Student: A leucine flanked by two aspartates marks this site on the target, an SDR family oxidoreductase.

The target is: MLYTRIALVTGAARGTGAAIAAGLAKQGAVVAVTDLDGGGAQSVADDINAAGGQARAWTLDVTDVAQCRDVVGDICASLGDLSILVNNAGVRPRHAFDGNDRDDLWRLAMDVNVDGIRHMMLAALPALRRTRGSVINITSITASRASAQSIAYSTSKAAAQMLTQVMALELAADGIRVNAVAPGVIETPMTAPSREDPERRARLLSRIPMNRFGQPGEVVGPVVFLASDMASYMTGCVLAVDGGYLAT

The starting minibinder is: GLKPLNEKGKETARRVHTLRIKQADSPAEAREAAVAYRRTFGKEAAKKQFPKIPPEMIASPDFNEERVEEYREIFKAVKEVLESALSALAN

Predicted starting complex, target first:
Amino acid sequence: MLYTRIALVTGAARGTGAAIAAGLAKQGAVVAVTDLDGGGAQSVADDINAAGGQARAWTLDVTDVAQCRDVVGDICASLGDLSILVNNAGVRPRHAFDGNDRDDLWRLAMDVNVDGIRHMMLAALPALRRTRGSVINITSITASRASAQSIAYSTSKAAAQMLTQVMALELAADGIRVNAVAPGVIETPMTAPSREDPERRARLLSRIPMNRFGQPGEVVGPVVFLASDMASYMTGCVLAVDGGYLAT
Amino acid sequence: GLKPLNEKGKETARRVHTLRIKQADSPAEAREAAVAYRRTFGKEAAKKQFPKIPPEMIASPDFNEERVEEYREIFKAVKEVLESALSALAN
Repeated sequence: MLYTRIALVTGAARGTGAAIAAGLAKQGAVVAVTDLDGGGAQSVADDINAAGGQARAWTLDVTDVAQCRDVVGDICASLGDLSILVNNAGVRPRHAFDGNDRDDLWRLAMDVNVDGIRHMMLAALPALRRTRGSVINITSITASRASAQSIAYSTSKAAAQMLTQVMALELAADGIRVNAVAPGVIETPMTAPSREDPERRARLLSRIPMNRFGQPGEVVGPVVFLASDMASYMTGCVLAVDGGYLAT
Repeated sequence: GLKPLNEKGKETARRVHTLRIKQADSPAEAREAAVAYRRTFGKEAAKKQFPKIPPEMIASPDFNEERVEEYREIFKAVKEVLESALSALAN
């Protein structure tokens, strides 16, 4: 589905980002696996290559605009112009509104979850213009549905959602599509049986019509779809992958 | 490539990995963040920052079900210590 495409995934050393990178590679893309944790990104690239895909790893801090420019340049020189950008790097700070860490956590969330997307878009834009590429921003259901102790996080994801829509508008003339996937509650297979607080789990599940958490692999299909020509008339879209959470 | 992080990136990594350890929802999440911290800053820095987390838990690639409860208790202890220290610095 994605043969000949070159994809860059941020935050790809673990969780949903690793699953997305593996899924894009399974569909024929050559994947740049990038993360703040370069060793973790290398491990994911190794797993993809062992499974018959094509991947290479880069260390990347999305909050550093100069590094974003330099790393994207190196990826394109090494692999060719990217045509798929997945902005998945993010942090999820929790804090009381007036908590002691409030200002630091606010800044961290805005730097990573919002400016990180902006930096990567600027860095990748020349290549995306040449390839008429597709951008998928990983947001969250908390971009549109408030959650306790998520002041910095929910606000940053709402900003990322609006940024998706404005960039889609601005870049449509270039043939660049910009969309978002908004995951609900996603868990890794390794934590499923050991999720530590049964009462917290029950409260979360009560908000989810499908009565289960999603798996990282269940975010992959929507991302692959949005990256592909099957989504050729989709730009500025926010696609919820949430087990029905936002339907209620 | 896997070039080392510059000083700005090391500060970002410290903040992100520390946050993920402190606010992890599971022992596996805490372990992943601790492993990332160790990769970035080395074994001695990780031991210094998180003295109650056994080094073998951070270094071990073999995570299994029998050790999940052990990690959960260690994680709770580390989280409580960090929260107490941060609360003591309140203005």

Tutor: That is target Leu36, which binder Leu5, Thr12, Ala13 and Val16 lie against. All structures and binding changes here are computed, not measured. Each design mutates the best so far, called the template.

Student: Binder loop residue Leu5 touches target Leu36 and Thr59, while Arg15, in helix 1, touches target Leu108 and hydrogen-bonds to the Asp104 backbone. Does p.Leu5Glu/p.Arg15Met lose affinity?

Tutor: Yes, predicted affinity falls sharply, so the template stays. No reliable binding arrangement emerges. A carboxylate may suit target Leu36 poorly, but either mutation could be responsible.

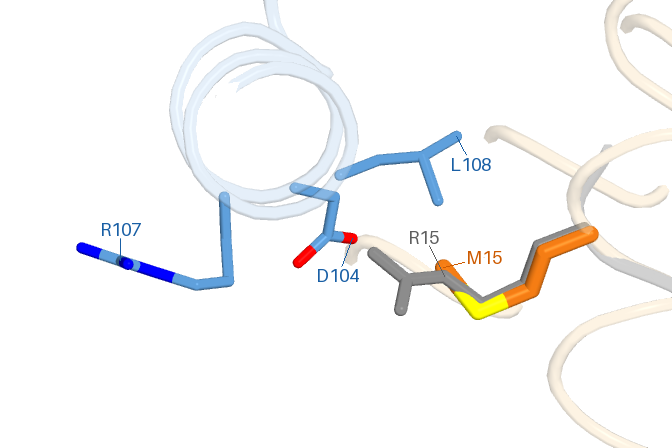
Mutation p.Arg15Met, old side chain gray and new orange, with target Asp104, Arg107 and Leu108 in blue. Here and below, any dashes link polar atoms that lie close in one sampled model; the text goes by what most predictions agree on, which may be fewer bonds.

Student: Binder Leu19, in helix 1, touches target Pro93, and Ala36, in helix 2, touches target Asp37. Does p.Leu19Met/p.Ala36Phe weaken binding?

Tutor: No, predicted binding is about unchanged, and neither is kept. Methionine adds target Val91, Leu105 and Leu108, and phenylalanine still meets Asp37. Binder Val16 loses its packing, perhaps offsetting the gains.

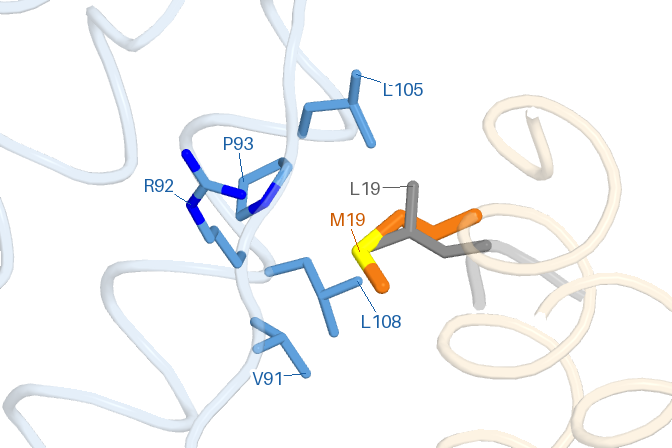
Mutation p.Leu19Met with target Val91, Pro93, Leu105 and Leu108.

Student: Binder His17, in helix 1, grazes target Arg14 and Asp37; Glu73, in helix 4, makes no lasting contact. How does p.His17Tyr/p.Glu73Lys affect recognition?

Tutor: Predicted recognition improves, making this the template. Tyrosine lies against target Leu36 and hydrogen-bonds to the Asp37 backbone, while binder Glu32 pairs with target Arg14. The lysine stays unengaged, so tyrosine is the likelier contributor.

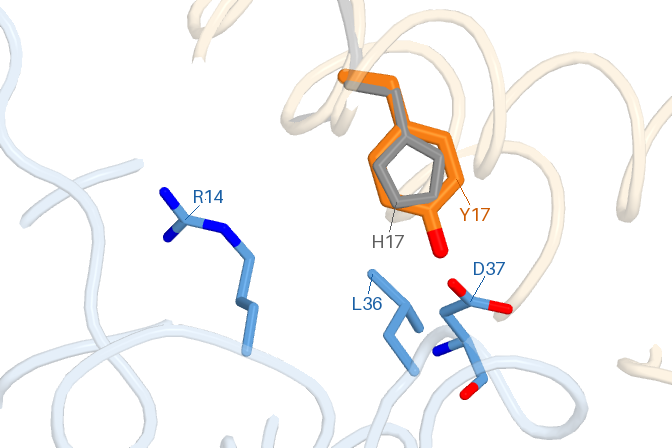
Mutation p.His17Tyr with target Arg14, Leu36 and Asp37.

Student: Binder loop residue Asn6 hydrogen-bonds to target Asp64, and Arg39, in helix 2, salt-bridges target Asp37. Is p.Leu5Ile/p.Asn6Met/p.Arg15Lys/p.Arg39Lys a gain or a loss?

Tutor: A large predicted loss, so it is dropped. Isoleucine keeps leucine's partners, but the bonds to target Asp64, Asp104 and Asp37 vanish. Lysine preserves charge yet may lack arginine's reach and hydrogen-bonding geometry.

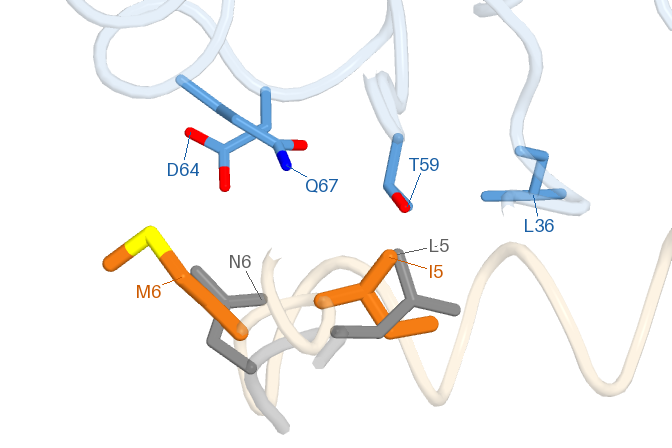
Mutations p.Leu5Ile/p.Asn6Met with target Leu36, Thr59 and Asp64.

Student: Binder Gly9, in helix 1, skims target Leu36 and Asp61. Is p.Asn6Ser/p.Gly9Ser enhancing, neutral or detrimental?

Tutor: Neutral, by prediction, and the template stays. Binder Ser9 hydrogen-bonds to target Asp61 and Asp64, but Ser6 hardly reaches the latter. The binder shifts and its Lys8 loses bonds to target Thr63, suggesting an even trade.

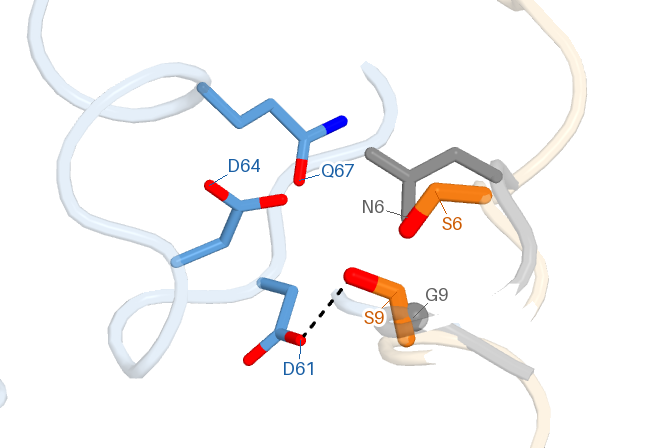
Mutations p.Asn6Ser/p.Gly9Ser with target Asp61, Asp64 and Gln67.

Student: Binder Leu5 and Tyr17 both rest on target Leu36. Does p.Leu5Phe/p.Tyr17Gly lose affinity?

Tutor: Yes, predicted affinity drops steeply, and neither is kept. Phenylalanine retains leucine's partners, but tyrosine's contacts disappear, as does the salt bridge to target Arg14. Glycine may also loosen the helix.

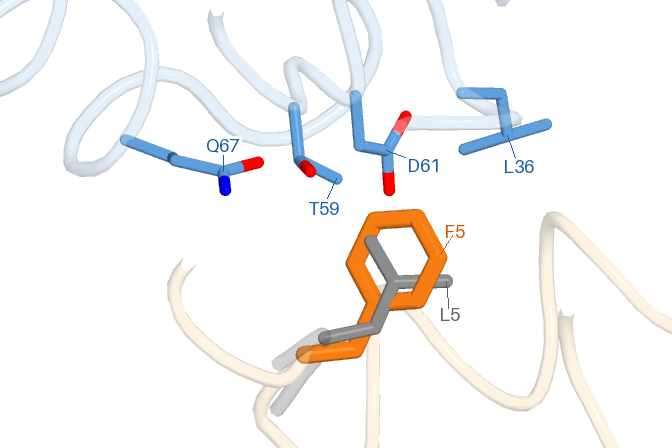
Mutation p.Leu5Phe with target Leu36 and Thr59.

Student: Binder Ala28, in helix 2, touches target Met190; Val81, in helix 4, has no regular target partner. Does p.Ala28Asp/p.Val81Ala make a weaker binder?

Tutor: No, modelled binding is much the same, and the template stays. Neither new residue engages the target, so that small contact seems dispensable.

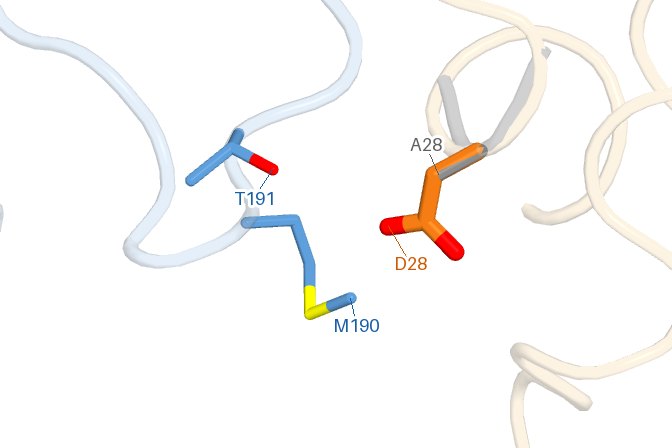
Mutation p.Ala28Asp with target Met190 and Thr191.

Student: Binder Arg15 and Arg39 bond to target Asp104 and Asp37, respectively. I wonder how p.Arg15Asn/p.Arg39Val affects recognition.

Tutor: Predicted recognition suffers, so both arginines stay. Asparagine touches target Leu108 but misses the Asp104 backbone, probably being too short, and valine cannot form a salt bridge.

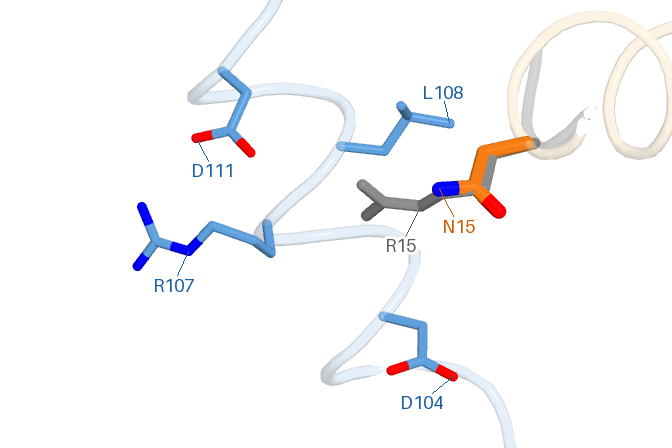
Mutation p.Arg15Asn with target Asp104 and Leu108.

Student: Binder Glu32, in helix 2, pairs with target Arg14, while Gly9 makes only glancing contact. Would you call p.Gly9Ser/p.Glu32Ser a gain or a loss?

Tutor: Seemingly a wash in the predictions, and neither is kept. Binder Ser9 bonds to target Asp61 and Gln67, perhaps balancing the lost salt bridge and the contacts binder Lys8 gives up as the pose moves.

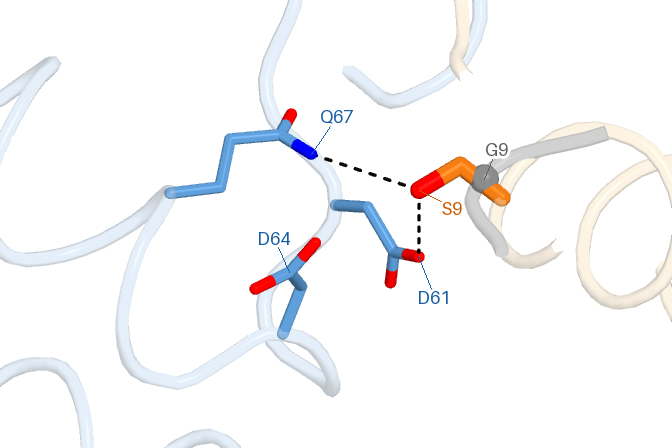
Mutation p.Gly9Ser with target Asp61, Asp64 and Gln67.

Student: With binder Gly9 near target Asp61 and binder Ala28 against target Met190, how would you classify p.Gly9Ser/p.Ala28Asp?

Tutor: Neutral as computed, leaving the template unchanged. Serine again bonds to target Asp61 and Gln67, and aspartate to Thr191. The binder shifts and its Lys8 lets go, possibly cancelling the benefit.

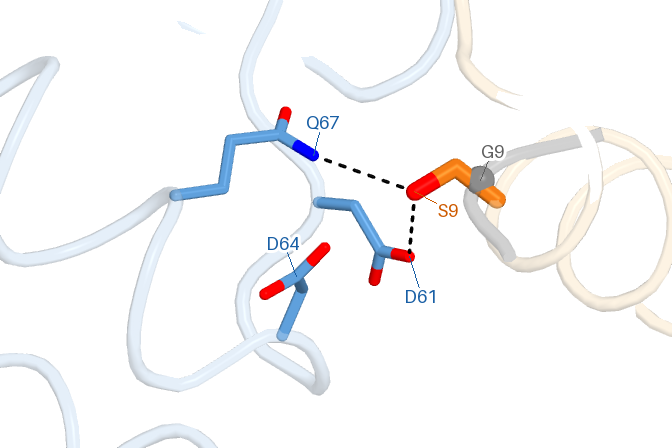
Mutation p.Gly9Ser with target Asp61, Asp64 and Gln67.

Student: Binder Asn6 bonds to target Asp64, and Arg20, in helix 1, lies against target Arg14 despite their like charges. Does p.Asn6Ala/p.Arg20Thr lose affinity?

Tutor: Yes, the predicted loss is large, and both are discarded. Neither new residue holds a contact, the pose moves, and binder Arg15 loses its hydrogen bond. Arginines can stack, so that packing may outweigh the repulsion, though the alanine could share the blame.

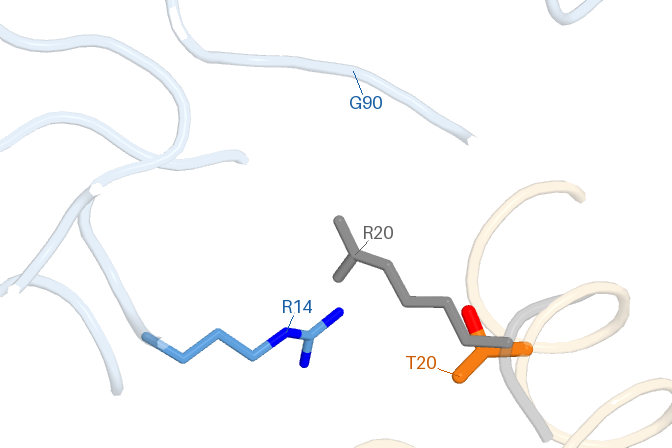
Mutation p.Arg20Thr with target Arg14 and Gly90.

Student: Unlike Asn6, binder Phe41 and Pro54, in helices 2 and 3, lack steady target partners; Arg72, in helix 4, brushes target Pro193. Does p.Asn6Ser/p.Phe41Leu/p.Pro54Leu/p.Arg72Phe weaken binding?

Tutor: No, predicted binding strengthens, and this becomes the template. Serine keeps the bond to target Asp64, the others make no stable contact, and some packing on target Leu36 and Asp37 is lost. The contacts do not explain this gain.

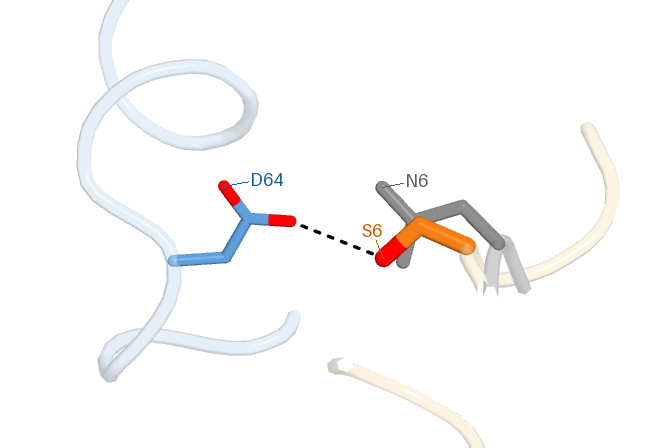
Mutation p.Asn6Ser with target Asp64.

Student: Binder Tyr17 still bonds to the target's Asp37 backbone; Phe75, in helix 4, is unengaged. What does p.Tyr17Phe/p.Phe75Leu do to recognition?

Tutor: Predicted recognition looks essentially the same, so the template stays. Binder Leu75 remains unengaged, while Phe17 rests on target Leu36 and Asp37, packing that may compensate for the missing hydroxyl.

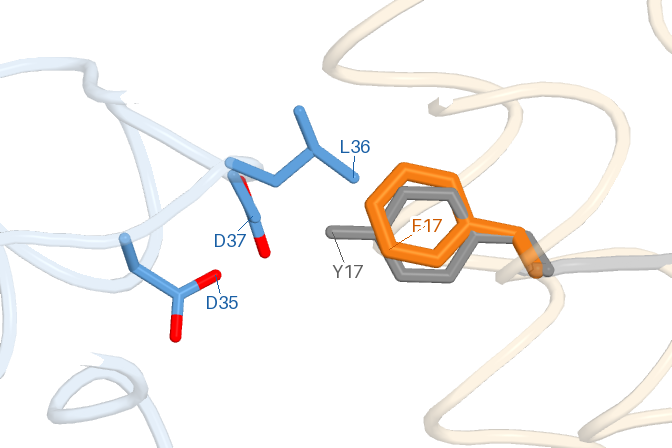
Mutation p.Tyr17Phe with target Asp35, Leu36 and Asp37.

Student: In binder helix 1, Gly9 skims target Leu36 and Asp61, and binder Thr18 has no lasting contact. Is p.Gly9Ser/p.Thr18Val a gain or a loss?

Tutor: A predicted gain, giving a new template. Serine bonds to target Asp61 and Asp64. Binder Ala13 and Ala28 regain packing, although Lys8 loses contacts. Earlier designs with this serine are neutral, so the changed template or the valine, itself unengaged, may matter.

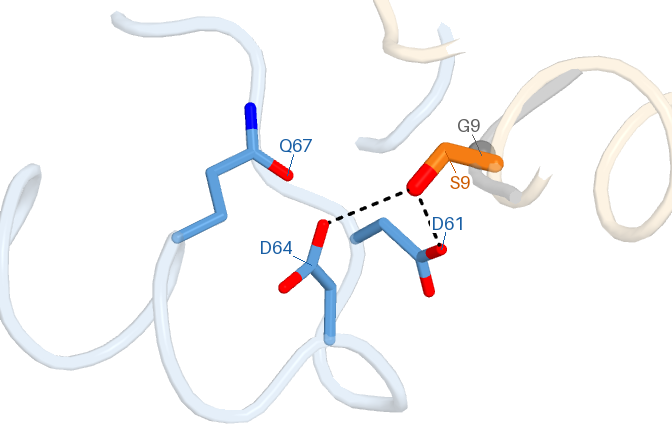
Mutation p.Gly9Ser with target Asp61, Asp64 and Gln67.

Student: In the binder's loops, Ala24 has no steady partner, while Leu2 nestles among target Gly38, Gln42, Ala57 and Trp58. Is p.Leu2Phe/p.Ala24Ile enhancing, neutral or detrimental?

Tutor: Detrimental, by prediction, and neither is kept. Phenylalanine only grazes target Ala57, perhaps fitting poorly. Isoleucine gains no contact, and neighbouring binder Gln23 loses its bonds to target Arg94, so either mutation could hurt.

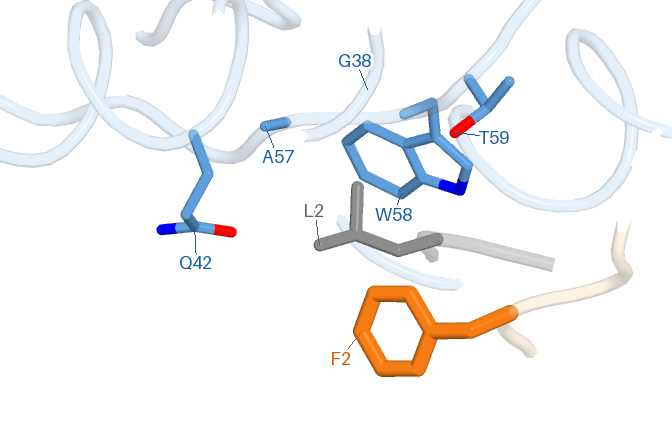
Mutation p.Leu2Phe with target Gly38, Gln42, Ala57 and Trp58.

Student: Binder Leu2 occupies that patch, and Arg39 pairs with target Asp37. Does p.Leu2His/p.Arg39Leu lose affinity?

Tutor: Yes, predicted affinity falls, and the template stays. Histidine touches target Ala57 and Trp58 and bonds to the former's backbone, but covers less of the patch. Losing the salt bridge probably contributes too.

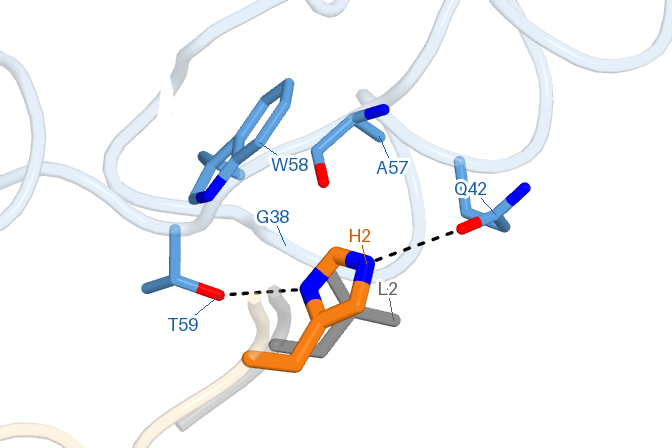
Mutation p.Leu2His with target Gly38, Gln42, Ala57 and Trp58.

Student: Which design is best overall?

Tutor: The one carrying p.Asn6Ser/p.Gly9Ser/p.His17Tyr/p.Thr18Val/p.Phe41Leu/p.Pro54Leu/p.Arg72Phe/p.Glu73Lys, predicted to bind far better than the start.

Its sequence is: GLKPLSEKSKETARRVYVLRIKQADSPAEAREAAVAYRRTLGKEAAKKQFPKILPEMIASPDFNEERVEEYFKIFKAVKEVLESALSALAN

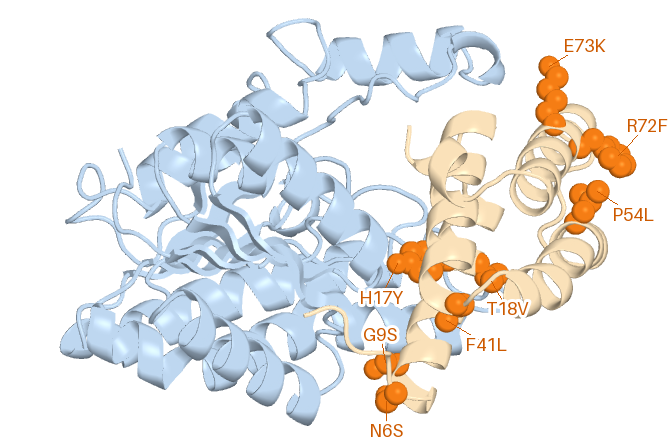
The final complex, target pale blue and binder pale orange, with mutated side chains as orange spheres.

Student: What does this target want from a binder?

Tutor: The predictions favor nonpolar cover for target Leu36 from binder Leu5, Ala13 and Val16, with tyrosine or phenylalanine at 17 and leucine at 2. They favor polar partners for the target's aspartates: binder Arg39 for Asp37 and binder Arg15 for the Asp104 backbone. Binder Ser9 suits target Asp61 and Asp64 without reliably helping, while binder Gln23 and Asp25 hold target Arg94.

Avoid glycine at binder position 17, and be wary of replacing Leu2, Leu5, Arg15, Arg20 or Arg39. Every design that does so is predicted to bind worse, although none isolates a single mutation.